Side-chain swaps in a nanobody against Cell Wall Hydrolase

An aspartate in a loop marks this site on Cell Wall Hydrolase from Pseudomonadota, placing a negative charge beside a group of aromatic side chains. The binder is a nanobody (VHH). Every complex described here is a computed model, and every binding outcome is a prediction drawn from it, not a measurement.

Target sequence: MRLRWIATSLLALTLTNPTFAAEQQRQADKAIEKAETLEQKAVEQGSPPNASRSETITKTEVQAVDPAGEAPLDDAITCLARTIYWEAKGQAVDQMEAVANVVMNRLQTDDFPRSVCEVVKQGSETGSCQFSWWCDGRPDSVQEEVPYTQAKEVARRALNGQLKDHTDGALFFHDRNVSPSWAKTFKRTHRAGDFLFYKPRE

Starting binder: QWQLVESGGGLVQAGGSLRLSCTASGFTVSTAYMGWYRQTAGNEREWVAFIKTSGSADYADSVKGRFTISRDNAKNTVYLQMNSLKPEDTAVYYCAALGLGLSANDHWGQGTPVTVSS

Predicted complex (target, then binder):
Amino acid sequence: MRLRWIATSLLALTLTNPTFAAEQQRQADKAIEKAETLEQKAVEQGSPPNASRSETITKTEVQAVDPAGEAPLDDAITCLARTIYWEAKGQAVDQMEAVANVVMNRLQTDDFPRSVCEVVKQGSETGSCQFSWWCDGRPDSVQEEVPYTQAKEVARRALNGQLKDHTDGALFFHDRNVSPSWAKTFKRTHRAGDFLFYKPRE
Amino acid sequence: QWQLVESGGGLVQAGGSLRLSCTASGFTVSTAYMGWYRQTAGNEREWVAFIKTSGSADYADSVKGRFTISRDNAKNTVYLQMNSLKPEDTAVYYCAALGLGLSANDHWGQGTPVTVSS
């Protein structure tokens, strides 16, 4: 019998902390559930929701949603935050807020779809998206963490009914370097940086 | 890619009627606000009518009560019924898809000429 000394090298496996990941997932799931409730209230009322304290999305909850910026657009928080990020990327917070105002105003108007995700994806089935970045075939994943964190905070306030509508009910906007035909016909209601905001005539 | 094609223009006597058609390909007309515009030589395009995604309509004051915008989703077509036509309605009529994104530009058809003779 030859005794072989086997030197067992202890491989240190770096494991993610499963209690931290589970807590983050629980926070995200709670935020998504609250967002669905607040979205439904906004649609039914045709106005910003009156959220109770238990219905309000917290800062910790919203930031747990889509932390890598890679999630599919399947929940109201991700849909709204991703839209704010790409439309107002690198712009001031007041432009982010005005973009969020337009999405929420559309949600609250009978002419538009009855969920945030449907509003931001409108026209995608035909390749003529309301948000051109959504349909252009580029990756939709977030590239800049700080602006996306800001976009999620703006989305949180919007869904909570805690974001003032600076746009006076705007449903359309354009960059000042383009001249859409409807801009001469619609009522101009607001300006935020390079963006001009409009609502149709009544 | 996708197109808007106007048809139905022509010559008509004052007081007469015409129906313009705007047929979309590669694009679904019920997913956007659709509009009719008109243009005379040397002037900017003038808004005539909108049809919203809900199907509700709005009109310029100069045509209200005489023109009707409508949509046939099965044919992917928007119509402009023009009644009680006046010489002042003489123009090239354009169809447009409006608000196809928060920052998108309009998309236009080629136009269909309408002449209203006295």

Residues are numbered sequentially along each chain, not by an antibody scheme. The starting binder meets the target with its three variable loops, CDR1 to CDR3, and with part of its framework. Each round makes one swap in the incumbent, the best binder so far, and is judged against it.

Round 1. With aspartate in place of Asn105, predicted binding is unchanged. This CDR3 asparagine only grazes target Val178, and the aspartate finds no lasting partner, so there seems little to lose or gain. The starting design remains the incumbent.

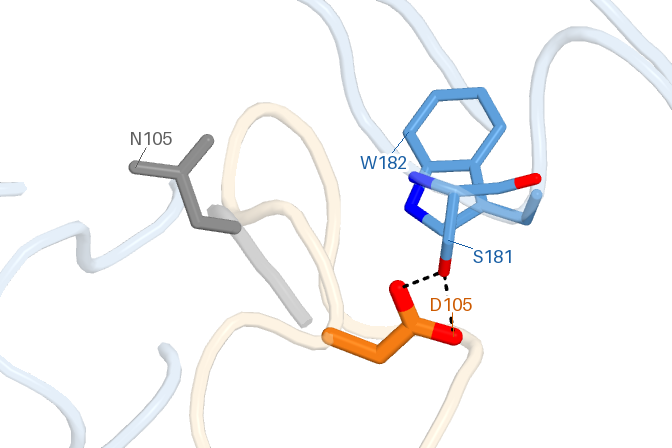
Aspartate (orange) in place of binder Asn105 (gray, overlaid on the new pose), with target Ser181 and Trp182 (blue). Only one of the repeated predictions is pictured each time, with dashes for its possible hydrogen bonds; only those that persist from model to model count as bonds in the text.

Round 2. Arginine in place of Asp58, in CDR2, is predicted to be neutral. The aspartate brushes target Arg201 and Glu202, whereas arginine forms a salt bridge with Glu202. Packing is lost between binder Trp47 and target Arg201, and between binder Asp106 and target Ser181, which may cancel the gain. Asp58 stays.

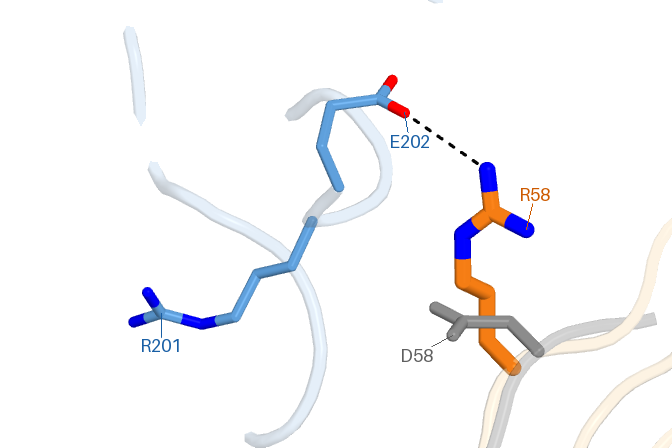
Arginine in place of binder Asp58, with target Arg201 and Glu202.

Round 3. Serine in place of Thr28, in CDR1, leaves predicted binding unchanged. Either small hydroxyl side chain scarcely reaches target Thr126. Binder Ala104 gains packing against target Pro180 without evident benefit, and the swap is dropped.

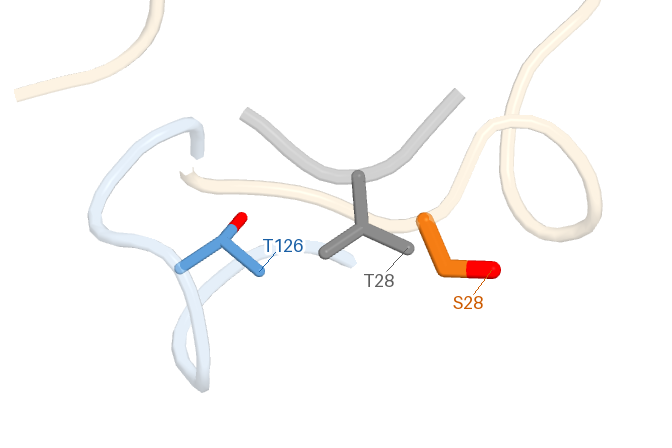
Serine in place of binder Thr28, with target Thr126.

Round 4. Valine in place of Phe50 is predicted to be deleterious. The CDR2 phenylalanine rests against target Phe186, while the valine variant cannot be placed reliably on the target. Valine is also hydrophobic but is probably too short to replace the ring. Phe50 is retained.

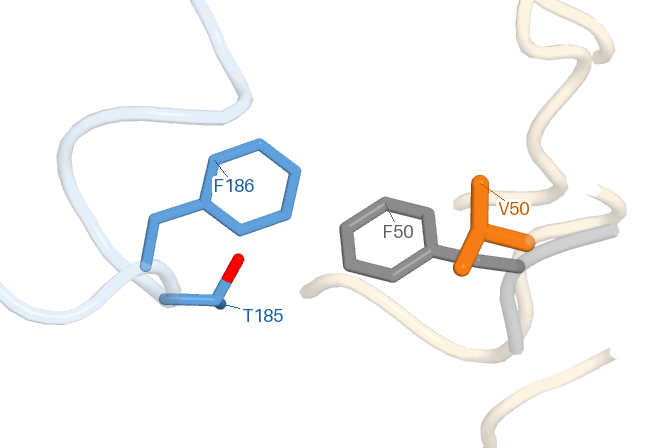
Valine in place of binder Phe50, with target Thr185 and Phe186.

Round 5. Asparagine in place of Leu102, in CDR3, is predicted to be tolerated, though it is not kept. Leucine lies against target Glu87, Val102, Phe131 and Phe173 and shares a backbone hydrogen bond with Gln130. Asparagine merely skims target Asp175 and Val178. The contacts do not explain why this loss costs so little.

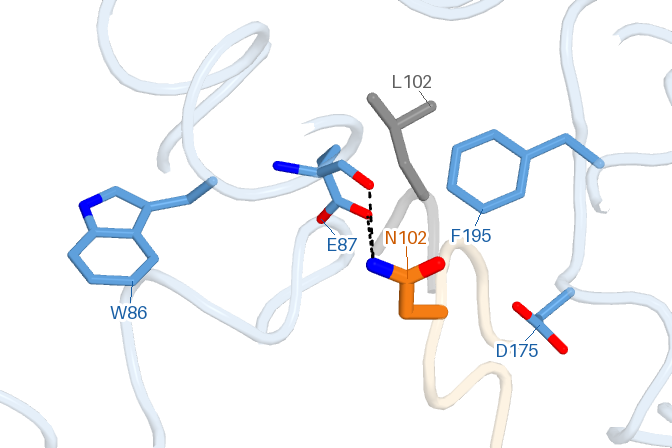
Asparagine in place of binder Leu102, poses overlaid, with target Trp86, Glu87, Asp175 and Phe195.

Round 6. Serine in place of Gly101 is neither favored nor disfavored by the calculation. This CDR3 position stays in marginal contact with target Cys129 and Gln130, and serine also grazes Ser128. A new hydrogen bond from binder Tyr37 to target Thr185 is not enough to displace the incumbent.

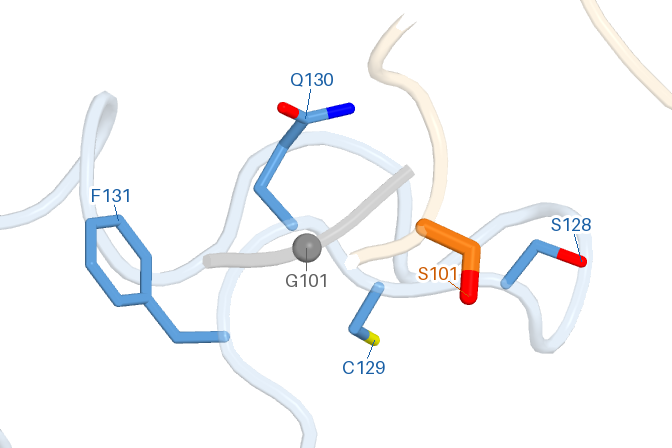
Serine in place of binder Gly101, with target Ser128, Cys129, Gln130 and Phe131.

Round 7. With histidine in place of Lys52, the design is predicted to bind worse. The CDR2 lysine lies against target Asp111 and forms a salt bridge with it; the variant has no dependable pose. Histidine, shorter and mostly uncharged at neutral pH, is plausibly a poorer partner for the carboxylate. Lys52 stays.

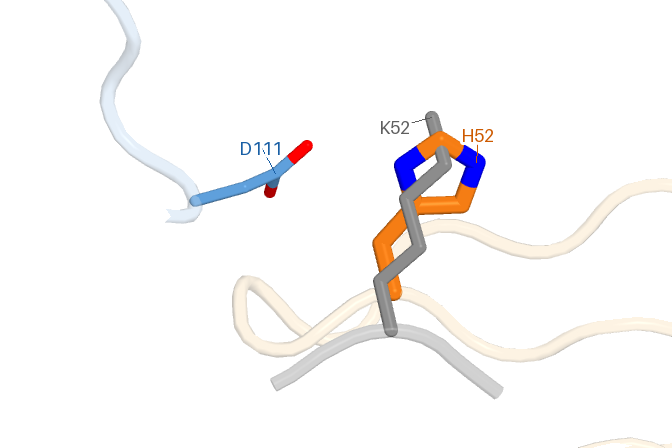
Histidine in place of binder Lys52, with target Asp111.

Round 8. Aspartate in place of Thr28 is predicted to be neutral. Contact with target Thr126 remains faint, and the added negative charge finds no partner. The incumbent stands.

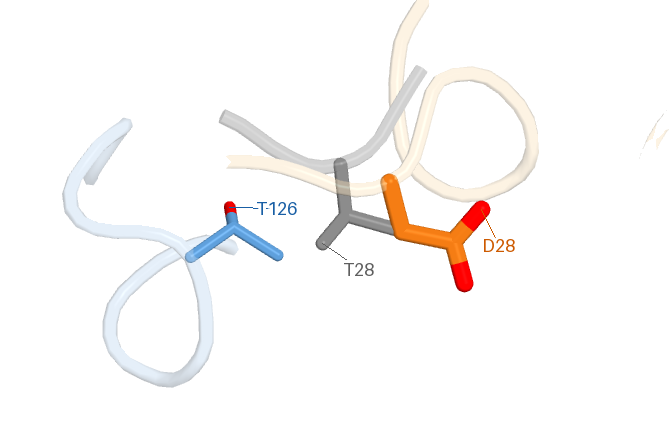
Aspartate in place of binder Thr28, with target Thr126.

Round 9. With arginine in place of Thr28, predicted binding is again unchanged. Arginine only brushes target Thr126, while binder Ala104 picks up packing against target Pro180. Small, acidic and basic replacements all fare alike, suggesting a position at the rim of the interface. Thr28 remains.

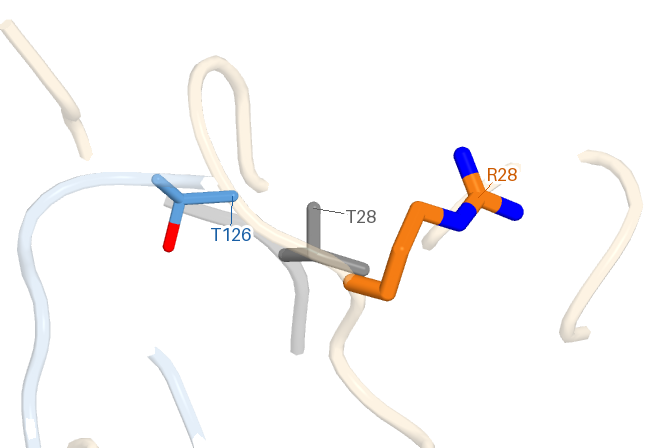
Arginine in place of binder Thr28, with target Thr126.

Round 10. Alanine in place of Gly101 is predicted to be tolerated. Glycine's glancing contacts with target Cys129 and Gln130 give way to none that persist. As serine is also accepted, the loop apparently does not depend on glycine's flexibility here. The incumbent is kept.

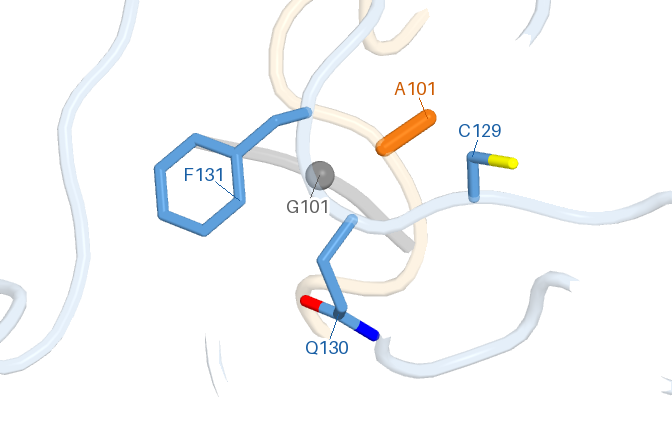
Alanine in place of binder Gly101, with target Cys129, Gln130 and Phe131.

Round 11. Arginine in place of Tyr33 is predicted to be severely damaging. This CDR1 tyrosine hydrogen-bonds to target Asp111 and packs against Asp111, Phe112 and Phe172. Arginine might seem a natural partner for an aspartate, yet the variant settles into no trustworthy pose. The spot likely needs an aromatic ring together with a polar tip, and Tyr33 stays.

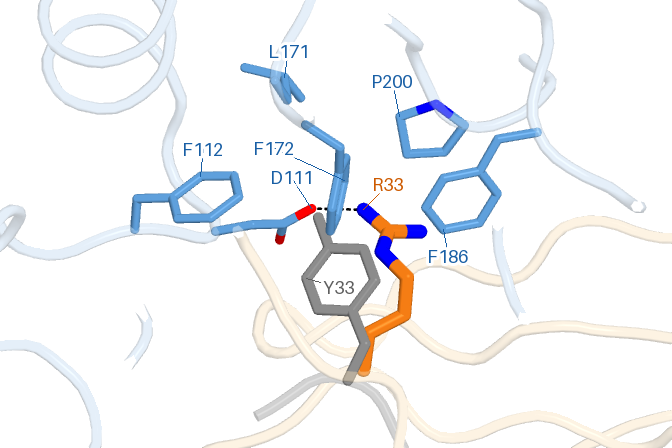
Arginine in place of binder Tyr33, with target residues including Asp111, Phe112, Phe172 and Phe186.

Round 12. Valine in place of Leu102 is predicted to be neutral. It keeps leucine's packing against target Glu87 and Phe173, and trades the other contacts for packing against Phe195 and a hydrogen bond from its backbone to Glu87. Together with the asparagine result, this suggests an adaptable stretch of loop. Leu102 is retained.

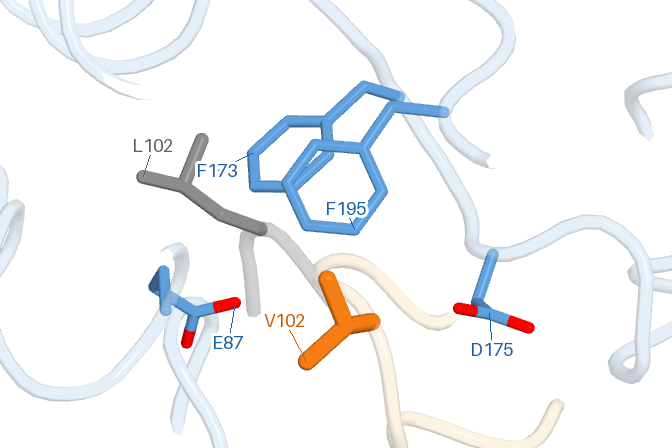
Valine in place of binder Leu102, poses overlaid, with target Glu87, Phe173, Asp175 and Phe195.

Round 13. With aspartate in place of Gly99, in CDR3, predicted binding is greatly improved. Glycine's backbone hydrogen-bonds to target Gln130; aspartate instead hydrogen-bonds to target Ser128 and rests against Thr126, polar neighbors that suit a carboxylate. The pose also shifts. Binder Tyr33 exchanges target Phe112 for Phe186, binder Leu98 reaches target Phe172, and binder Tyr37 hydrogen-bonds to target Thr185, while binder Thr31 loses its backbone bond to target Gln122. The gain may owe as much to this reseating as to the aspartate's own contacts. The variant becomes the incumbent.

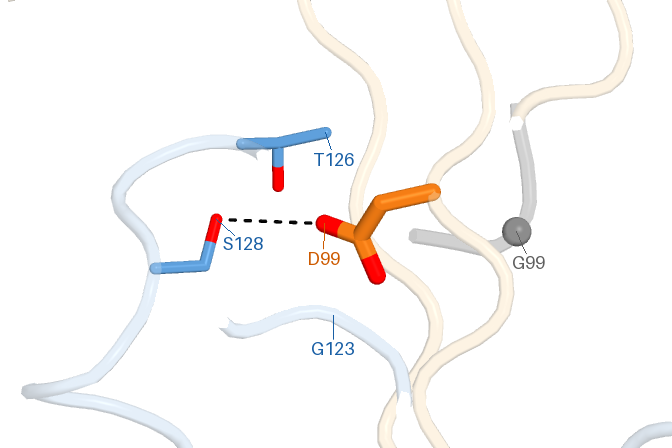
Aspartate in place of binder Gly99, poses overlaid, with target Gly123, Thr126 and Ser128.

Round 14. Glutamate in place of Lys52 is strongly disfavored by the calculation. In the new incumbent, lysine sits against target Asp111 and Pro200. Glutamate brings a negative charge close to Asp111, and the repulsion probably outweighs gains elsewhere, including a salt bridge from binder Asp58 to target Arg201. Both replacements tried here point to a preference for positive charge, and Lys52 stays.

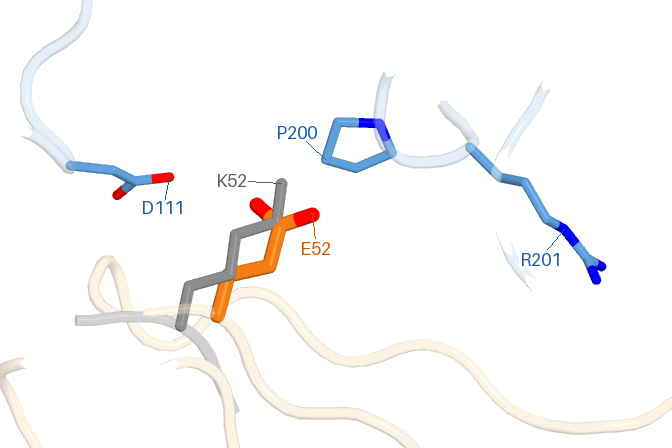
Glutamate in place of binder Lys52, with target Asp111, Pro200 and Arg201.

Round 15. Proline in place of Ala104 is predicted to be beneficial. Both residues pack against target Phe172 and Trp182 and hydrogen-bond to Trp182 through their backbone, so proline may help by stiffening CDR3 in a shape that already fits. Elsewhere, binder Trp2 gains contact with target Glu125 and Thr126, binder Phe27 leaves Thr126, and binder Asp106 loses a hydrogen bond to target Ser181. Pro104 joins Asp99 in the incumbent.

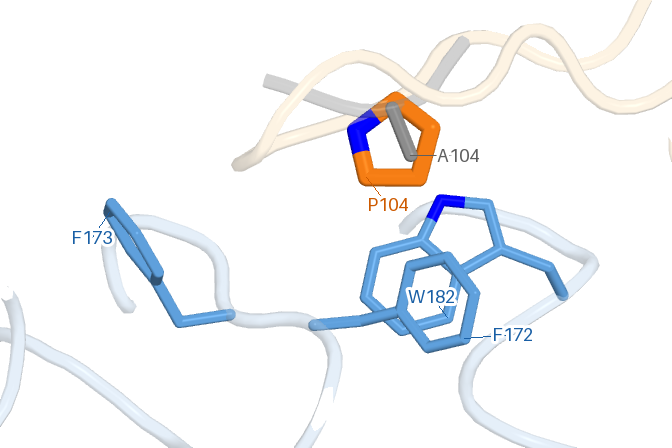
Proline in place of binder Ala104, with target Phe172, Phe173 and Trp182.

Round 16. With leucine in place of Asp106, in CDR3, the design is predicted to bind better. Aspartate packs against target Ser181 and Trp182 and hydrogen-bonds to their backbone; leucine keeps only the packing. Shielding a charge from water is costly, so a nonpolar side chain may suit this spot despite the lost bonds. Binder Asp99 also gains contact with target Gly123, and binder His107 with target Thr126. The swap is kept.

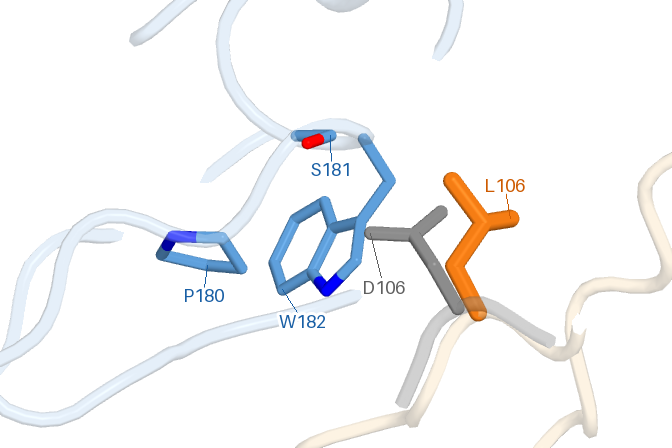
Leucine in place of binder Asp106, with target Pro180, Ser181 and Trp182.

The best design overall carries Asp99, Pro104 and Leu106. It is predicted to bind far better than the start, and its interface is modeled with confidence.

Final binder: QWQLVESGGGLVQAGGSLRLSCTASGFTVSTAYMGWYRQTAGNEREWVAFIKTSGSADYADSVKGRFTISRDNAKNTVYLQMNSLKPEDTAVYYCAALDLGLSPNLHWGQGTPVTVSS

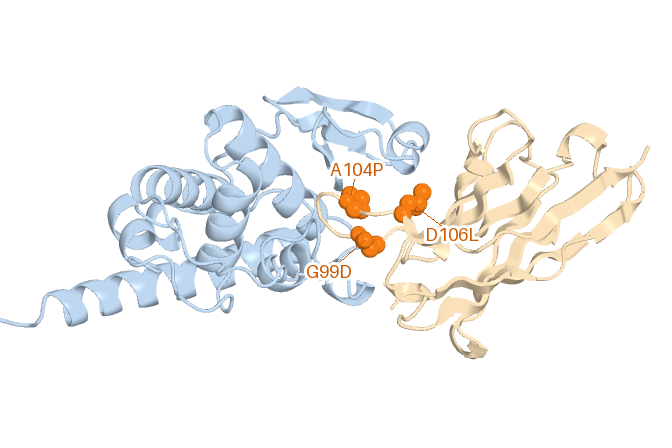
The final complex, with the target pale blue, the binder pale orange and the side chains that differ from the start as orange spheres.

Around target Asp111, the predictions favor tyrosine at binder position 33 and lysine at 52, with binder Thr53 and Ser54 supplying further hydrogen bonds. Against target Phe186, they favor a phenylalanine ring at position 50. In CDR3 they prefer aspartate at 99, beside target Thr126, and nonpolar side chains against target Trp182: proline at 104 and leucine at 106. Binder Leu98 and Leu100 also cover the target's aromatic surface, although neither is varied.

The predictions disfavor arginine at binder position 33, valine at 50, and histidine or especially glutamate at 52. The swaps tried at 28, 58, 101, 102 and 105 make little predicted difference, but all precede the change of pose that comes with Asp99, so that tolerance may not carry over to the final design.